Shaping a nanobody against a superinfection exclusion protein

The starting design is a nanobody that rests its CDR2 and CDR3 loops against the strands and loops of a superinfection exclusion protein from Pseudomonadota. All structures and binding outcomes here come from computer prediction, not measurement.

Target sequence: MSALQVWWIPQVPMKAFTVPVASIEEAKKILTVLAAYDLFQYENNVKPDYCNAGGLSEYVDDAGEGEPGWVDWYDEEGRDIDDLMREEA

Starting nanobody: EVQLVESGGGLVQPGGSLTLSCAASGFTLSYRSVAWYRQAPGKKRELVAGILSNSTAVYMDSVKGRFTISRDNAKNSVYLQMNSLRAEDTAVYYCATARRYTPDLTEEELDLWGQGTLVTVSS

Predicted structure:
């Protein structure tokens, strides 16, 4: 199975923080925790207002021109992880 | 030849609007992260706005509510609509992207840059 990796940017622009995950359900949980922790820090004056972003990537055999690499993850219906998380909320 | 070309810069009065364009040739911008950076005289180059590979738009606080980034895959282009322009928006504006997949918009990851287009906001 393809490797999966959550990426998270707590404040754009900066290098993404990455977390390997074993499943889509694990990815959803990690993304939820990262978002909640950003908000917790802001509400408790640990950090100022912020612009975050996050998502899920997978490692594929052909990420372009026959070269393996990371790409954005999409399900079989073309939905990304954000779409799936919105539908469950 | 692989390149990005900015256009749409010019002189405009405070409160005015401009649309900047970033057109790619020799490669496809679809599903790539694209950023607009700007550099004013004597200042460091700074991120203004970006559109990530998944088409999520991000904006720096100084331009939120005034600028809008968009992607047109049919024209292989990204646009920056700049409204309610202020003197402090005067700068050379650059578009940039990365050859390899990256979700971040850091200068280290963005390895393809345009030549820039000058925006001057002056009364």
């Amino acid at each position: 199975m393809s490797a999966l990796q959550v990426w998270w940017i707590p404040q754009v622009p900066m290098k993404a923080f990455t977390v390997p995950v074993a499943s889509i359900e694990e990815a959803k949980k990690i993304l939820t925790v990262l978002a909640a922790y950003d908000l917790f820090q802001y509400e408790n004056n640990v950090k100022p207002d912020y612009c975050n972003a996050g998502g899920l990537s997978e490692y594929v055999d052909d990420a372009g021109e026959g070269e393996p690499g990371w790409v954005d993850w999409y399900d079989e219906e073309g939905r990304d992880i954000d779409d799936l998380m919105r539908e469950e909320a | 030849e692989v390149q990005l070309v900015e256009s749409g810069g010019g002189l405009v009065q405070p409160g005015g609007s401009l649309t900047l364009s970033c057109a790619a040739s020799g490669f496809t911008l679809s599903y790539r992260s694209v950023a607009w950076y700007r550099q004013a005289p004597g200042k460091k180059r700074e991120l203004v706005a970006g559109i990530l590979s998944n088409s999520t738009a991000v904006y720096m606080d100084s331009v939120k509510g005034r600028f809008t980034i968009s992607r047109d895959n049919a024209k292989n282009s990204v646009y920056l609509q700049m409204n309610s322009l202020r003197a402090e928006d005067t700068a050379v504006y650059y578009c940039a992207t990365a050859r390899r997949y990256t979700p971040d918009l850091t200068e280290e990851e963005l390895d393809l840059w345009g030549q820039g287009t000058l925006v001057t906001v002056s009364s």

Numbering runs sequentially along each chain, with no antibody scheme. The binder's Leu52 and Pro103 lie against target Trp7. Its Tyr101 covers target Ser57, Trp70, Val71 and Asp72, and both Tyr101 and binder Ser53 hydrogen-bond to that aspartate. Binder Leu47, Val58, Met60, Asp104 and Thr106 line the target loop from Val12 to Lys15. Each variant is made from, and compared with, the best design so far, called the template.

What does T106S do in CDR3? It improves predicted binding and becomes the template. Threonine lay against target Pro13 and Met14, while serine meets Lys15. Binder Asp104 also gains contact with target Ile9 and Ala16, including a hydrogen bond to the Ala16 backbone. Removing a methyl group may let the loop settle more comfortably.

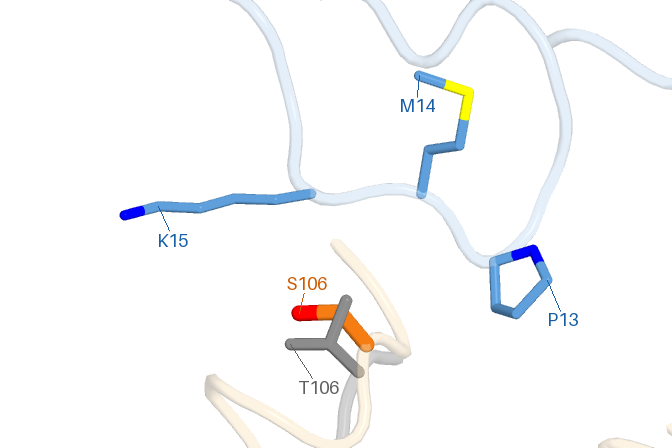
T106S beside target Pro13, Met14 and Lys15, with the old side chain gray, the new one orange and target residues blue. Dashes in these pictures mark polar contacts in a single prediction; some don't hold up in repeat predictions, and the text doesn't count them.

How does N54R + S106T fare? Predicted binding is reduced. Binder Asn54 used its backbone to hydrogen-bond to target Asp72, whereas arginine bonds to the backbone of target Gly78. With threonine back, binder Asp104 loses its packing against target Ile9 and Ala16, so that reversal could account for the decline.

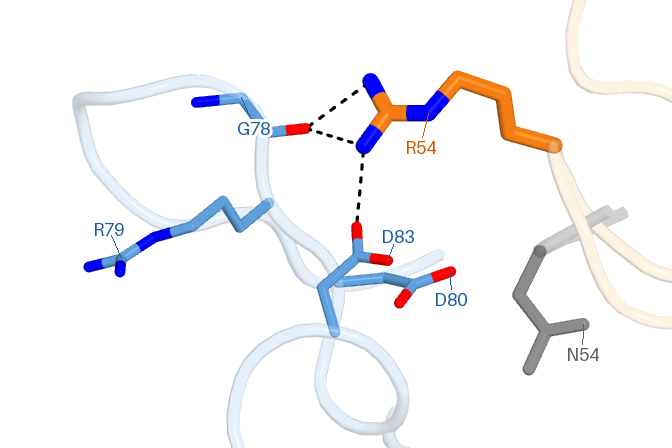
N54R near target Gly78, Arg79, Asp80 and Asp83, with the old binder laid onto the new pose.

What about L52F + N54R + D104S? Predicted binding improves, and all three replacements enter the template. Leucine reached only target Trp7, but the broader Phe52 adds Ile9 and Ala53. Arg54 now forms salt bridges with target Asp80 and Asp82, lies along Asp72 and bonds to the Gly54 backbone, bringing positive charge to an acidic patch. Ser104 gives up aspartate's packing but keeps the bond to target Ala16.

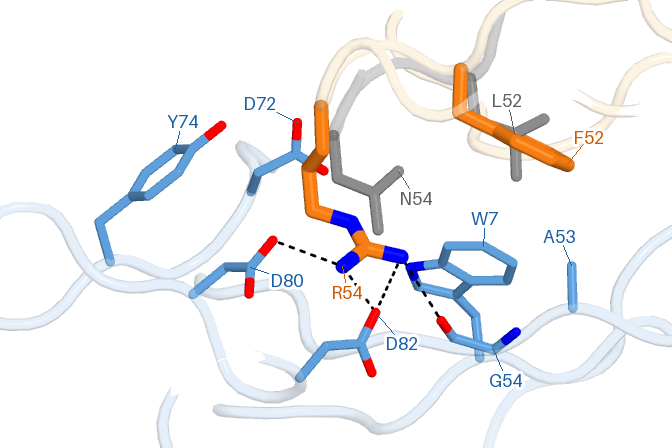
N54R and L52F among target Trp7, Ala53, Gly54, Asp72, Asp80 and Asp82.

Does E108D make a difference? Predicted binding is essentially unchanged, so the template stays. Glutamate had no steady partner, and aspartate forms a salt bridge with target Lys15. However, binder Asp61 comes close to target Asp49, and their repulsion may offset the gain.

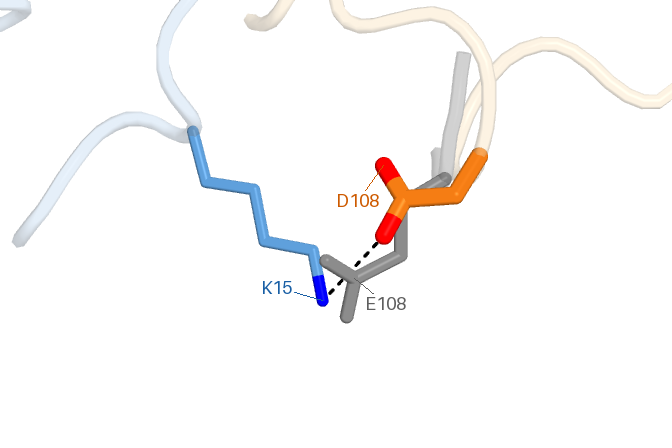
E108D beside target Lys15.

What follows from S53Y + V58M + P103M? Predicted binding is greatly reduced. The original residues bonded to target Asp72, touched Val12 and rested on Trp7, respectively. Larger side chains may crowd these sites, but the variant has no reliable pose to inspect.

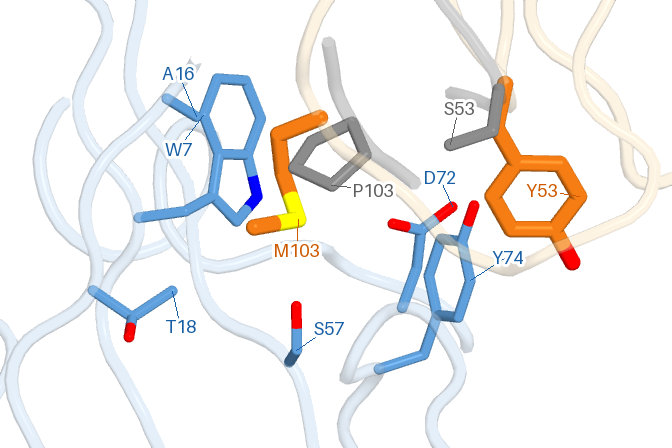
P103M and S53Y near target Trp7 and Asp72, with the variant laid onto the earlier design's pose.

How does S53A + E108T compare? This pair reduces predicted binding. Alanine lacks the hydroxyl that bonded to target Asp72 and only grazes that residue, while position 108 remains without a steady partner. The lost bond is a plausible cause, although binder Asp61 also approaches target Asp49 again.

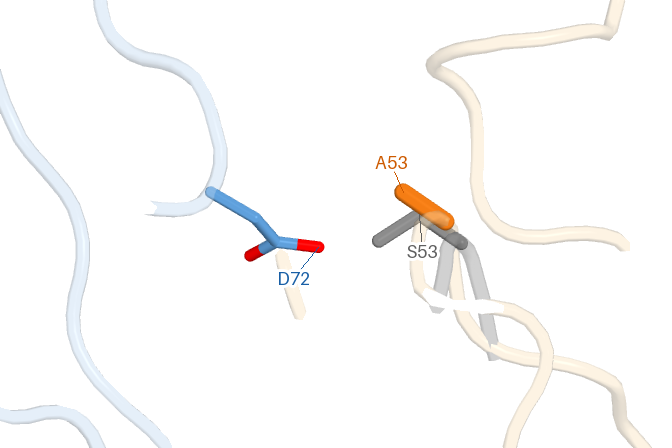
S53A beside target Asp72.

What happens with Y101W + S104W + E108M? Predicted binding falls sharply, and the binder cannot be placed with confidence. Tyr101 had hydrogen-bonded to target Ser57 and Asp72, and Ser104 to the Ala16 backbone. Tryptophan is bulkier and has no hydroxyl, so it may fit neither site, but the effects cannot be separated.

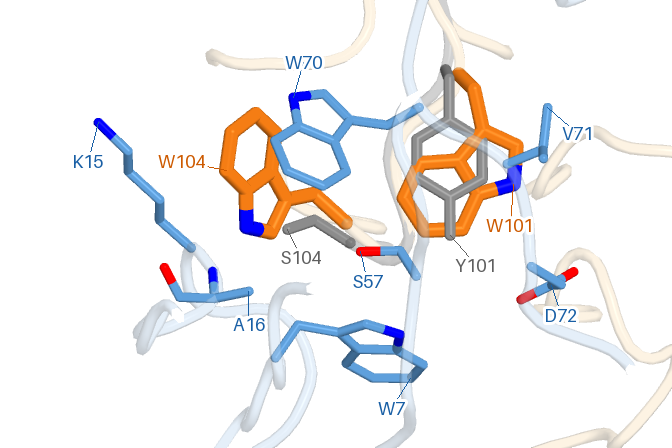
Y101W and S104W with target Trp7, Ala16, Ser57, Trp70 and Asp72.

What does F52L do alone? It greatly reduces predicted binding. Leucine keeps target Trp7 but loses Ile9 and Ala53. Binder Arg54 also loses its contacts with target Gly54, Asp72 and Asp82, picking up Asp83. This isolates the value of Phe52, whose ring seems both to fill a hydrophobic patch and to help position the arginine.

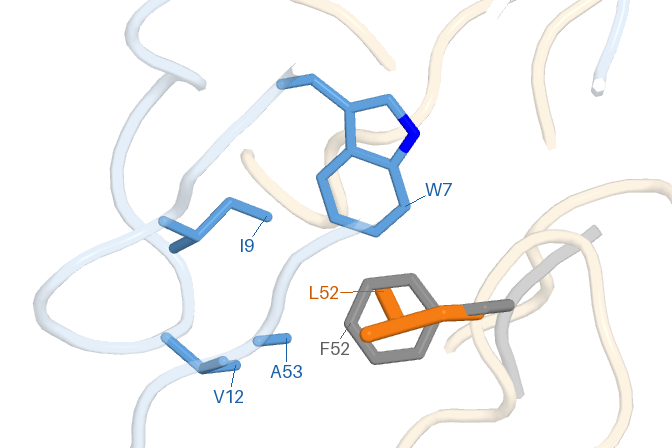
F52L among target Trp7, Ile9, Val12 and Ala53.

And A98S + S106T? Predicted binding is much reduced. Position 98 has no steady target contact before or after. Thr106 presses against target Pro13 and Met14, which serine only brushed, and binder Arg54 again loses target Gly54, Asp72 and Asp82. A change in CDR3 can apparently disturb CDR2.

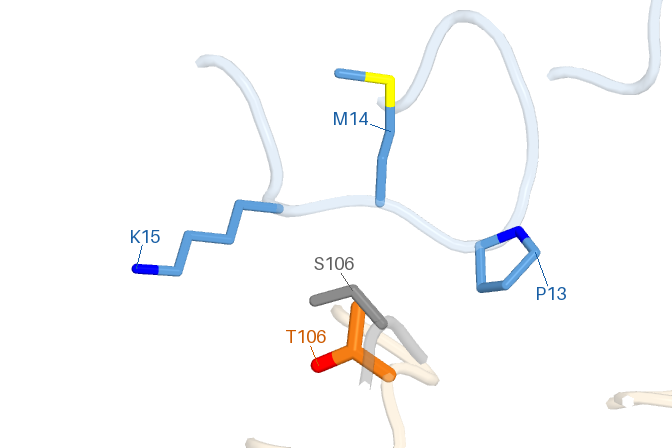
S106T beside target Pro13, Met14 and Lys15.

Where does L105I + E109Q lead? The result is a large reduction in predicted binding. Ile105 meets target Pro13 more fully than leucine did, but neutral Gln109 touches target Lys15 without glutamate's salt bridge. The binder also loses the Ser53 hydrogen bond to target Asp72 and the Arg54 bridge to Asp80. These polar losses probably outweigh the new contacts.

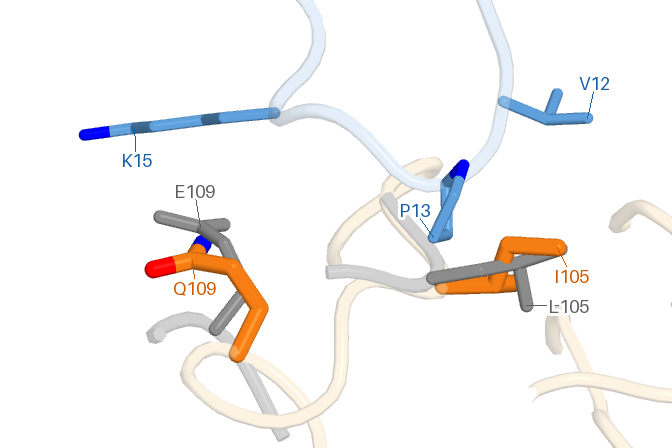
E109Q and L105I with target Val12, Pro13 and Lys15.

What is the effect of S53G + S106D? Predicted binding stays about the same, and the template is kept. Glycine gives up serine's bond to target Asp72, while Asp106 gains a backbone-to-backbone hydrogen bond with target Pro13. Binder Arg54 shifts toward target Gly78 and Asp83. Gains and losses may roughly cancel.

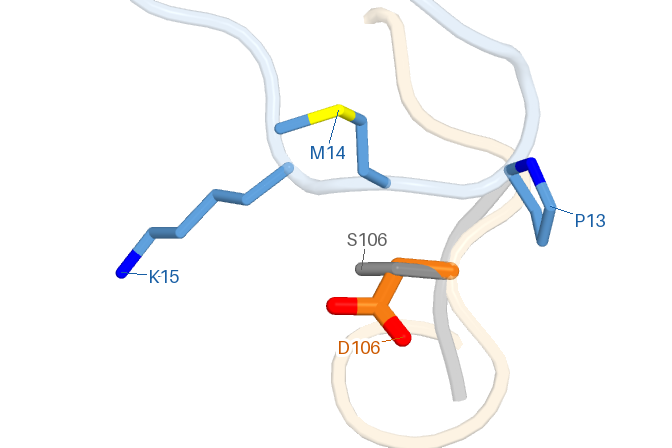
S106D beside target Pro13, Met14 and Lys15.

How about S106F? Predicted binding is reduced. Phenylalanine lies against target Pro13, Met14 and Lys15, which serine hardly reached, and its backbone bonds to Pro13. Binder Asp61 nears target Asp49, but that also happened with E108D at no net cost, so the contacts do not clearly explain this result.

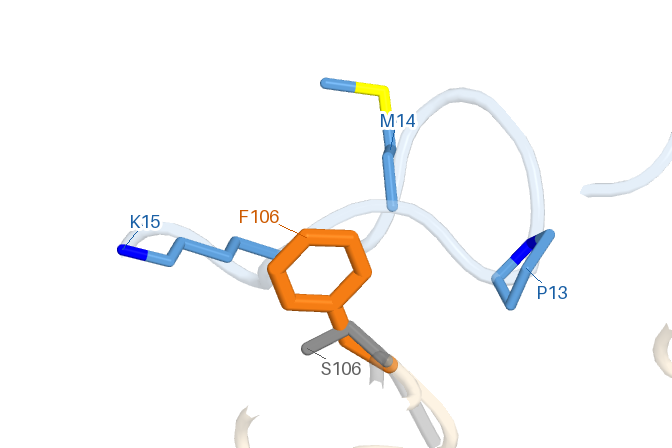
S106F beside target Pro13, Met14 and Lys15.

What comes of Y101M + P103K + S106E? Predicted binding drops steeply, with no trustworthy pose. Methionine lacks the ring and hydroxyl that engaged target Ser57 and Asp72, lysine puts a flexible, charged chain where proline met Trp7, and glutamate enlarges a lightly touching serine. Any of these could contribute.

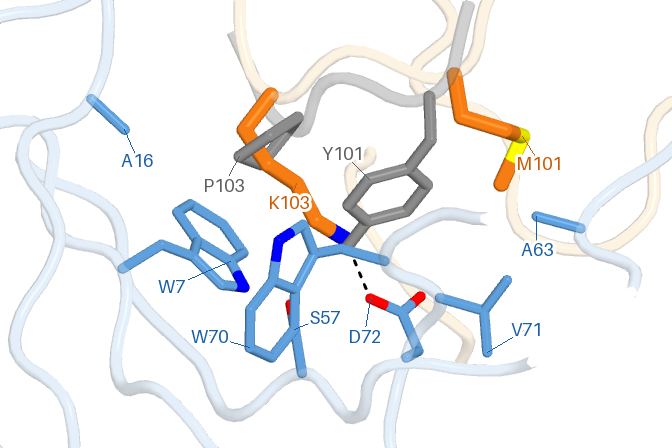
Y101M and P103K with target Trp7, Ser57, Trp70, Val71 and Asp72.

How does F52L + R99E + E108G turn out? Predicted binding is strongly reduced, and the binder's placement becomes uncertain. Neither Arg99 nor Glu108 had a steady target contact. Losing the ring against target Trp7, Ile9 and Ala53 was already costly alone, so little can be concluded about the other two replacements.

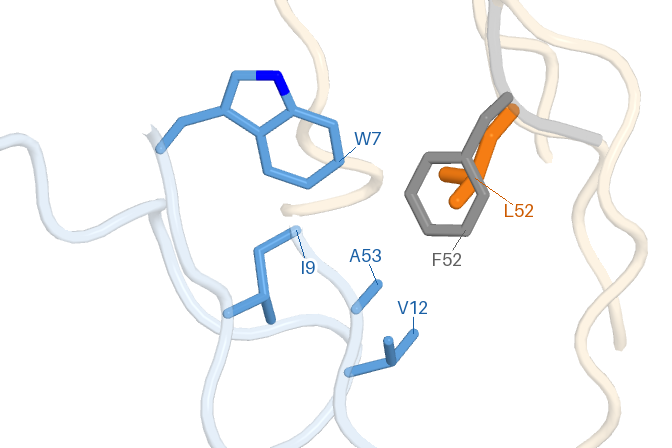
F52L with target Trp7, Ile9, Val12 and Ala53.

What does S106Y + E109Y bring? It reduces predicted binding considerably. Tyr106 adds packing along target Pro13 to Lys15, but Tyr109 cannot keep the salt bridge to Lys15, and binder Tyr101 loses its packing against target Ser57. Bulk at 106 and lost charge at 109 are both plausible causes.

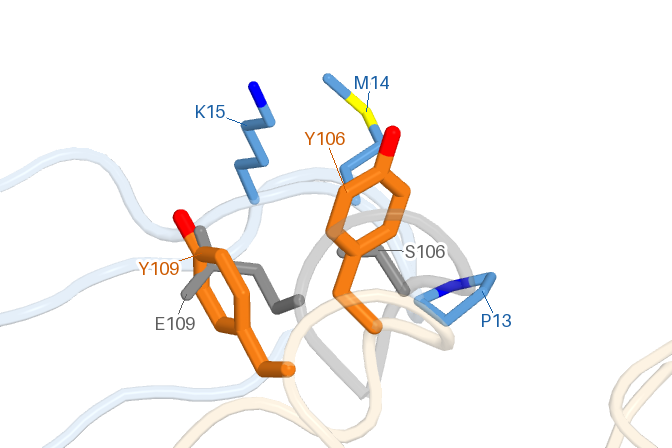
S106Y and E109Y beside target Pro13, Met14 and Lys15.

What does P103M do by itself? Predicted binding is greatly reduced, and no dependable pose emerges. Proline rested against target Trp7. Its ring suits an aromatic face and restricts the backbone, so methionine may sacrifice both the fit and the shape of CDR3.

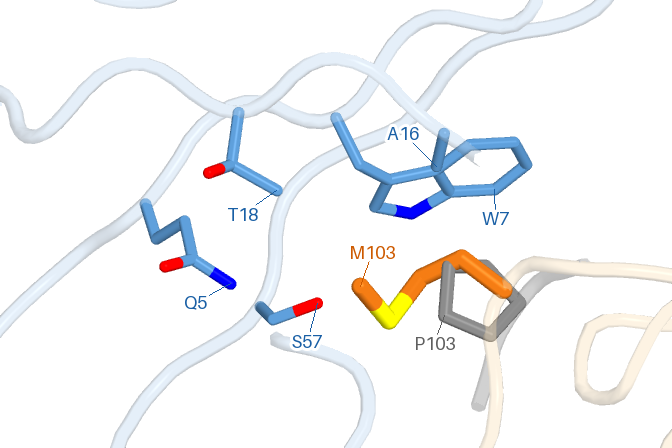
P103M near target Gln5, Trp7, Ala16, Thr18 and Ser57.

What happens with S55G + A57P? Predicted binding is improved, and this variant becomes the template. Neither binder position touches the target steadily before or after, so direct contacts do not explain the gain. Glycine permits unusual turns and proline limits motion, which together may favor a suitable CDR2 shape.

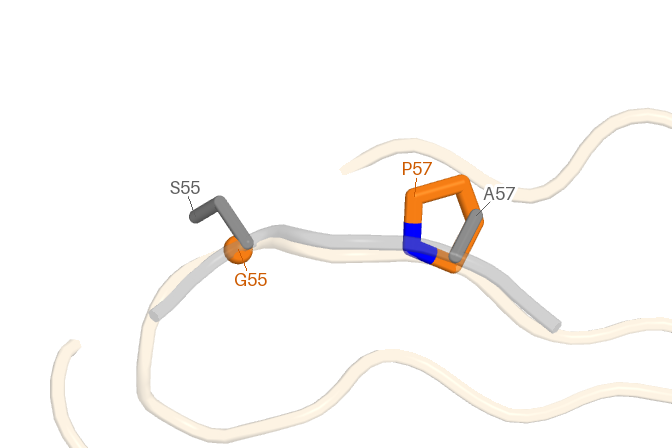
S55G and A57P, with no target residue close enough to be drawn.

How does F52W + E108M perform? It reduces predicted binding. Tryptophan keeps target Trp7 and Ala53 but trades Ile9 for Val12. In this template Glu108 forms a salt bridge with target Lys15, which methionine loses, and binder Ser104 also loses its bond to target Ala16. Either replacement could be responsible.

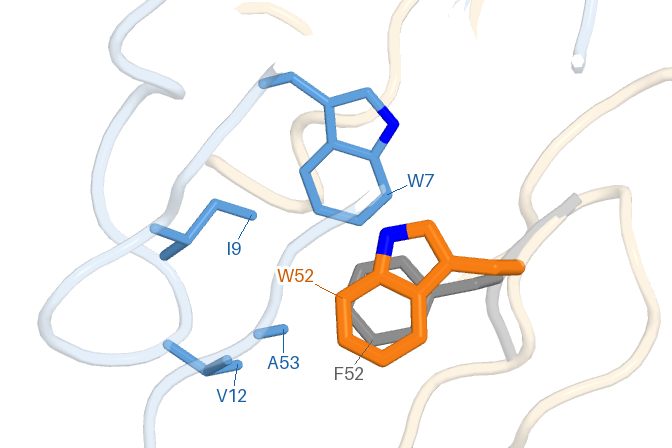
F52W among target Trp7, Ile9, Val12 and Ala53.

What about S53M? Predicted binding is sharply reduced. Methionine touches target Asp72 but cannot supply serine's hydrogen bond. Binder Tyr101 loses its packing against that aspartate and Glu108 its bridge to target Lys15, suggesting that the longer side chain disturbs the wider interface.

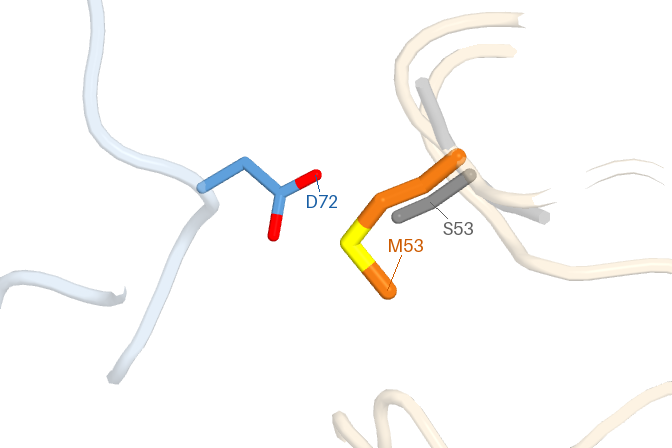
S53M beside target Asp72.

The best design overall carries L52F + N54R + S55G + A57P + D104S + T106S. Its predicted binding is greatly improved over the start, and its interface is modelled with confidence.

Final nanobody: EVQLVESGGGLVQPGGSLTLSCAASGFTLSYRSVAWYRQAPGKKRELVAGIFSRGTPVYMDSVKGRFTISRDNAKNSVYLQMNSLRAEDTAVYYCATARRYTPSLSEEELDLWGQGTLVTVSS

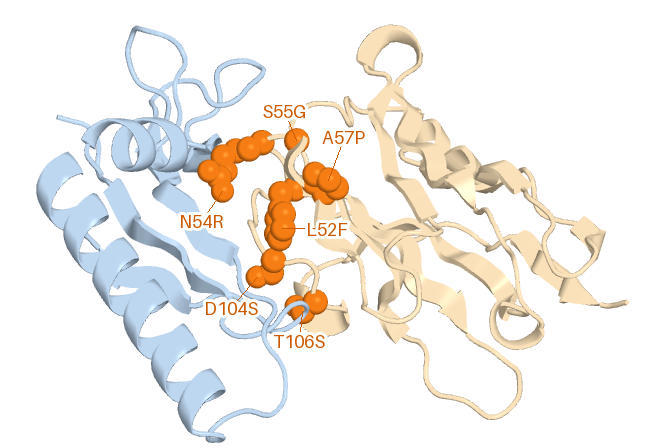
The whole final complex, with the target pale blue, the binder pale orange and side chains that differ from the start as orange spheres.

The predictions favor a binder that meets target Trp7 with Phe52 and Pro103, and target Asp72 with the small hydroxyl side chain of Ser53. Single replacements support all three choices. Tyr101 adds a ring and a second hydroxyl at Asp72, Arg54 pairs with target Asp80 and Asp82, Ser104 bonds to the target backbone, and acidic residues at 108 and 109 face target Lys15. These preferences rest on contacts and combined replacements, so they are less certain. Serine is favored at binder position 106, and Gly55 with Pro57 is favored as a pair.

The predictions argue against leucine at binder position 52, methionine at 103, bulky side chains at 53 or 106, and probably the loss of charge at 109. Against this target, extra packing does not reliably improve predicted binding, especially when existing polar contacts are lost along with it.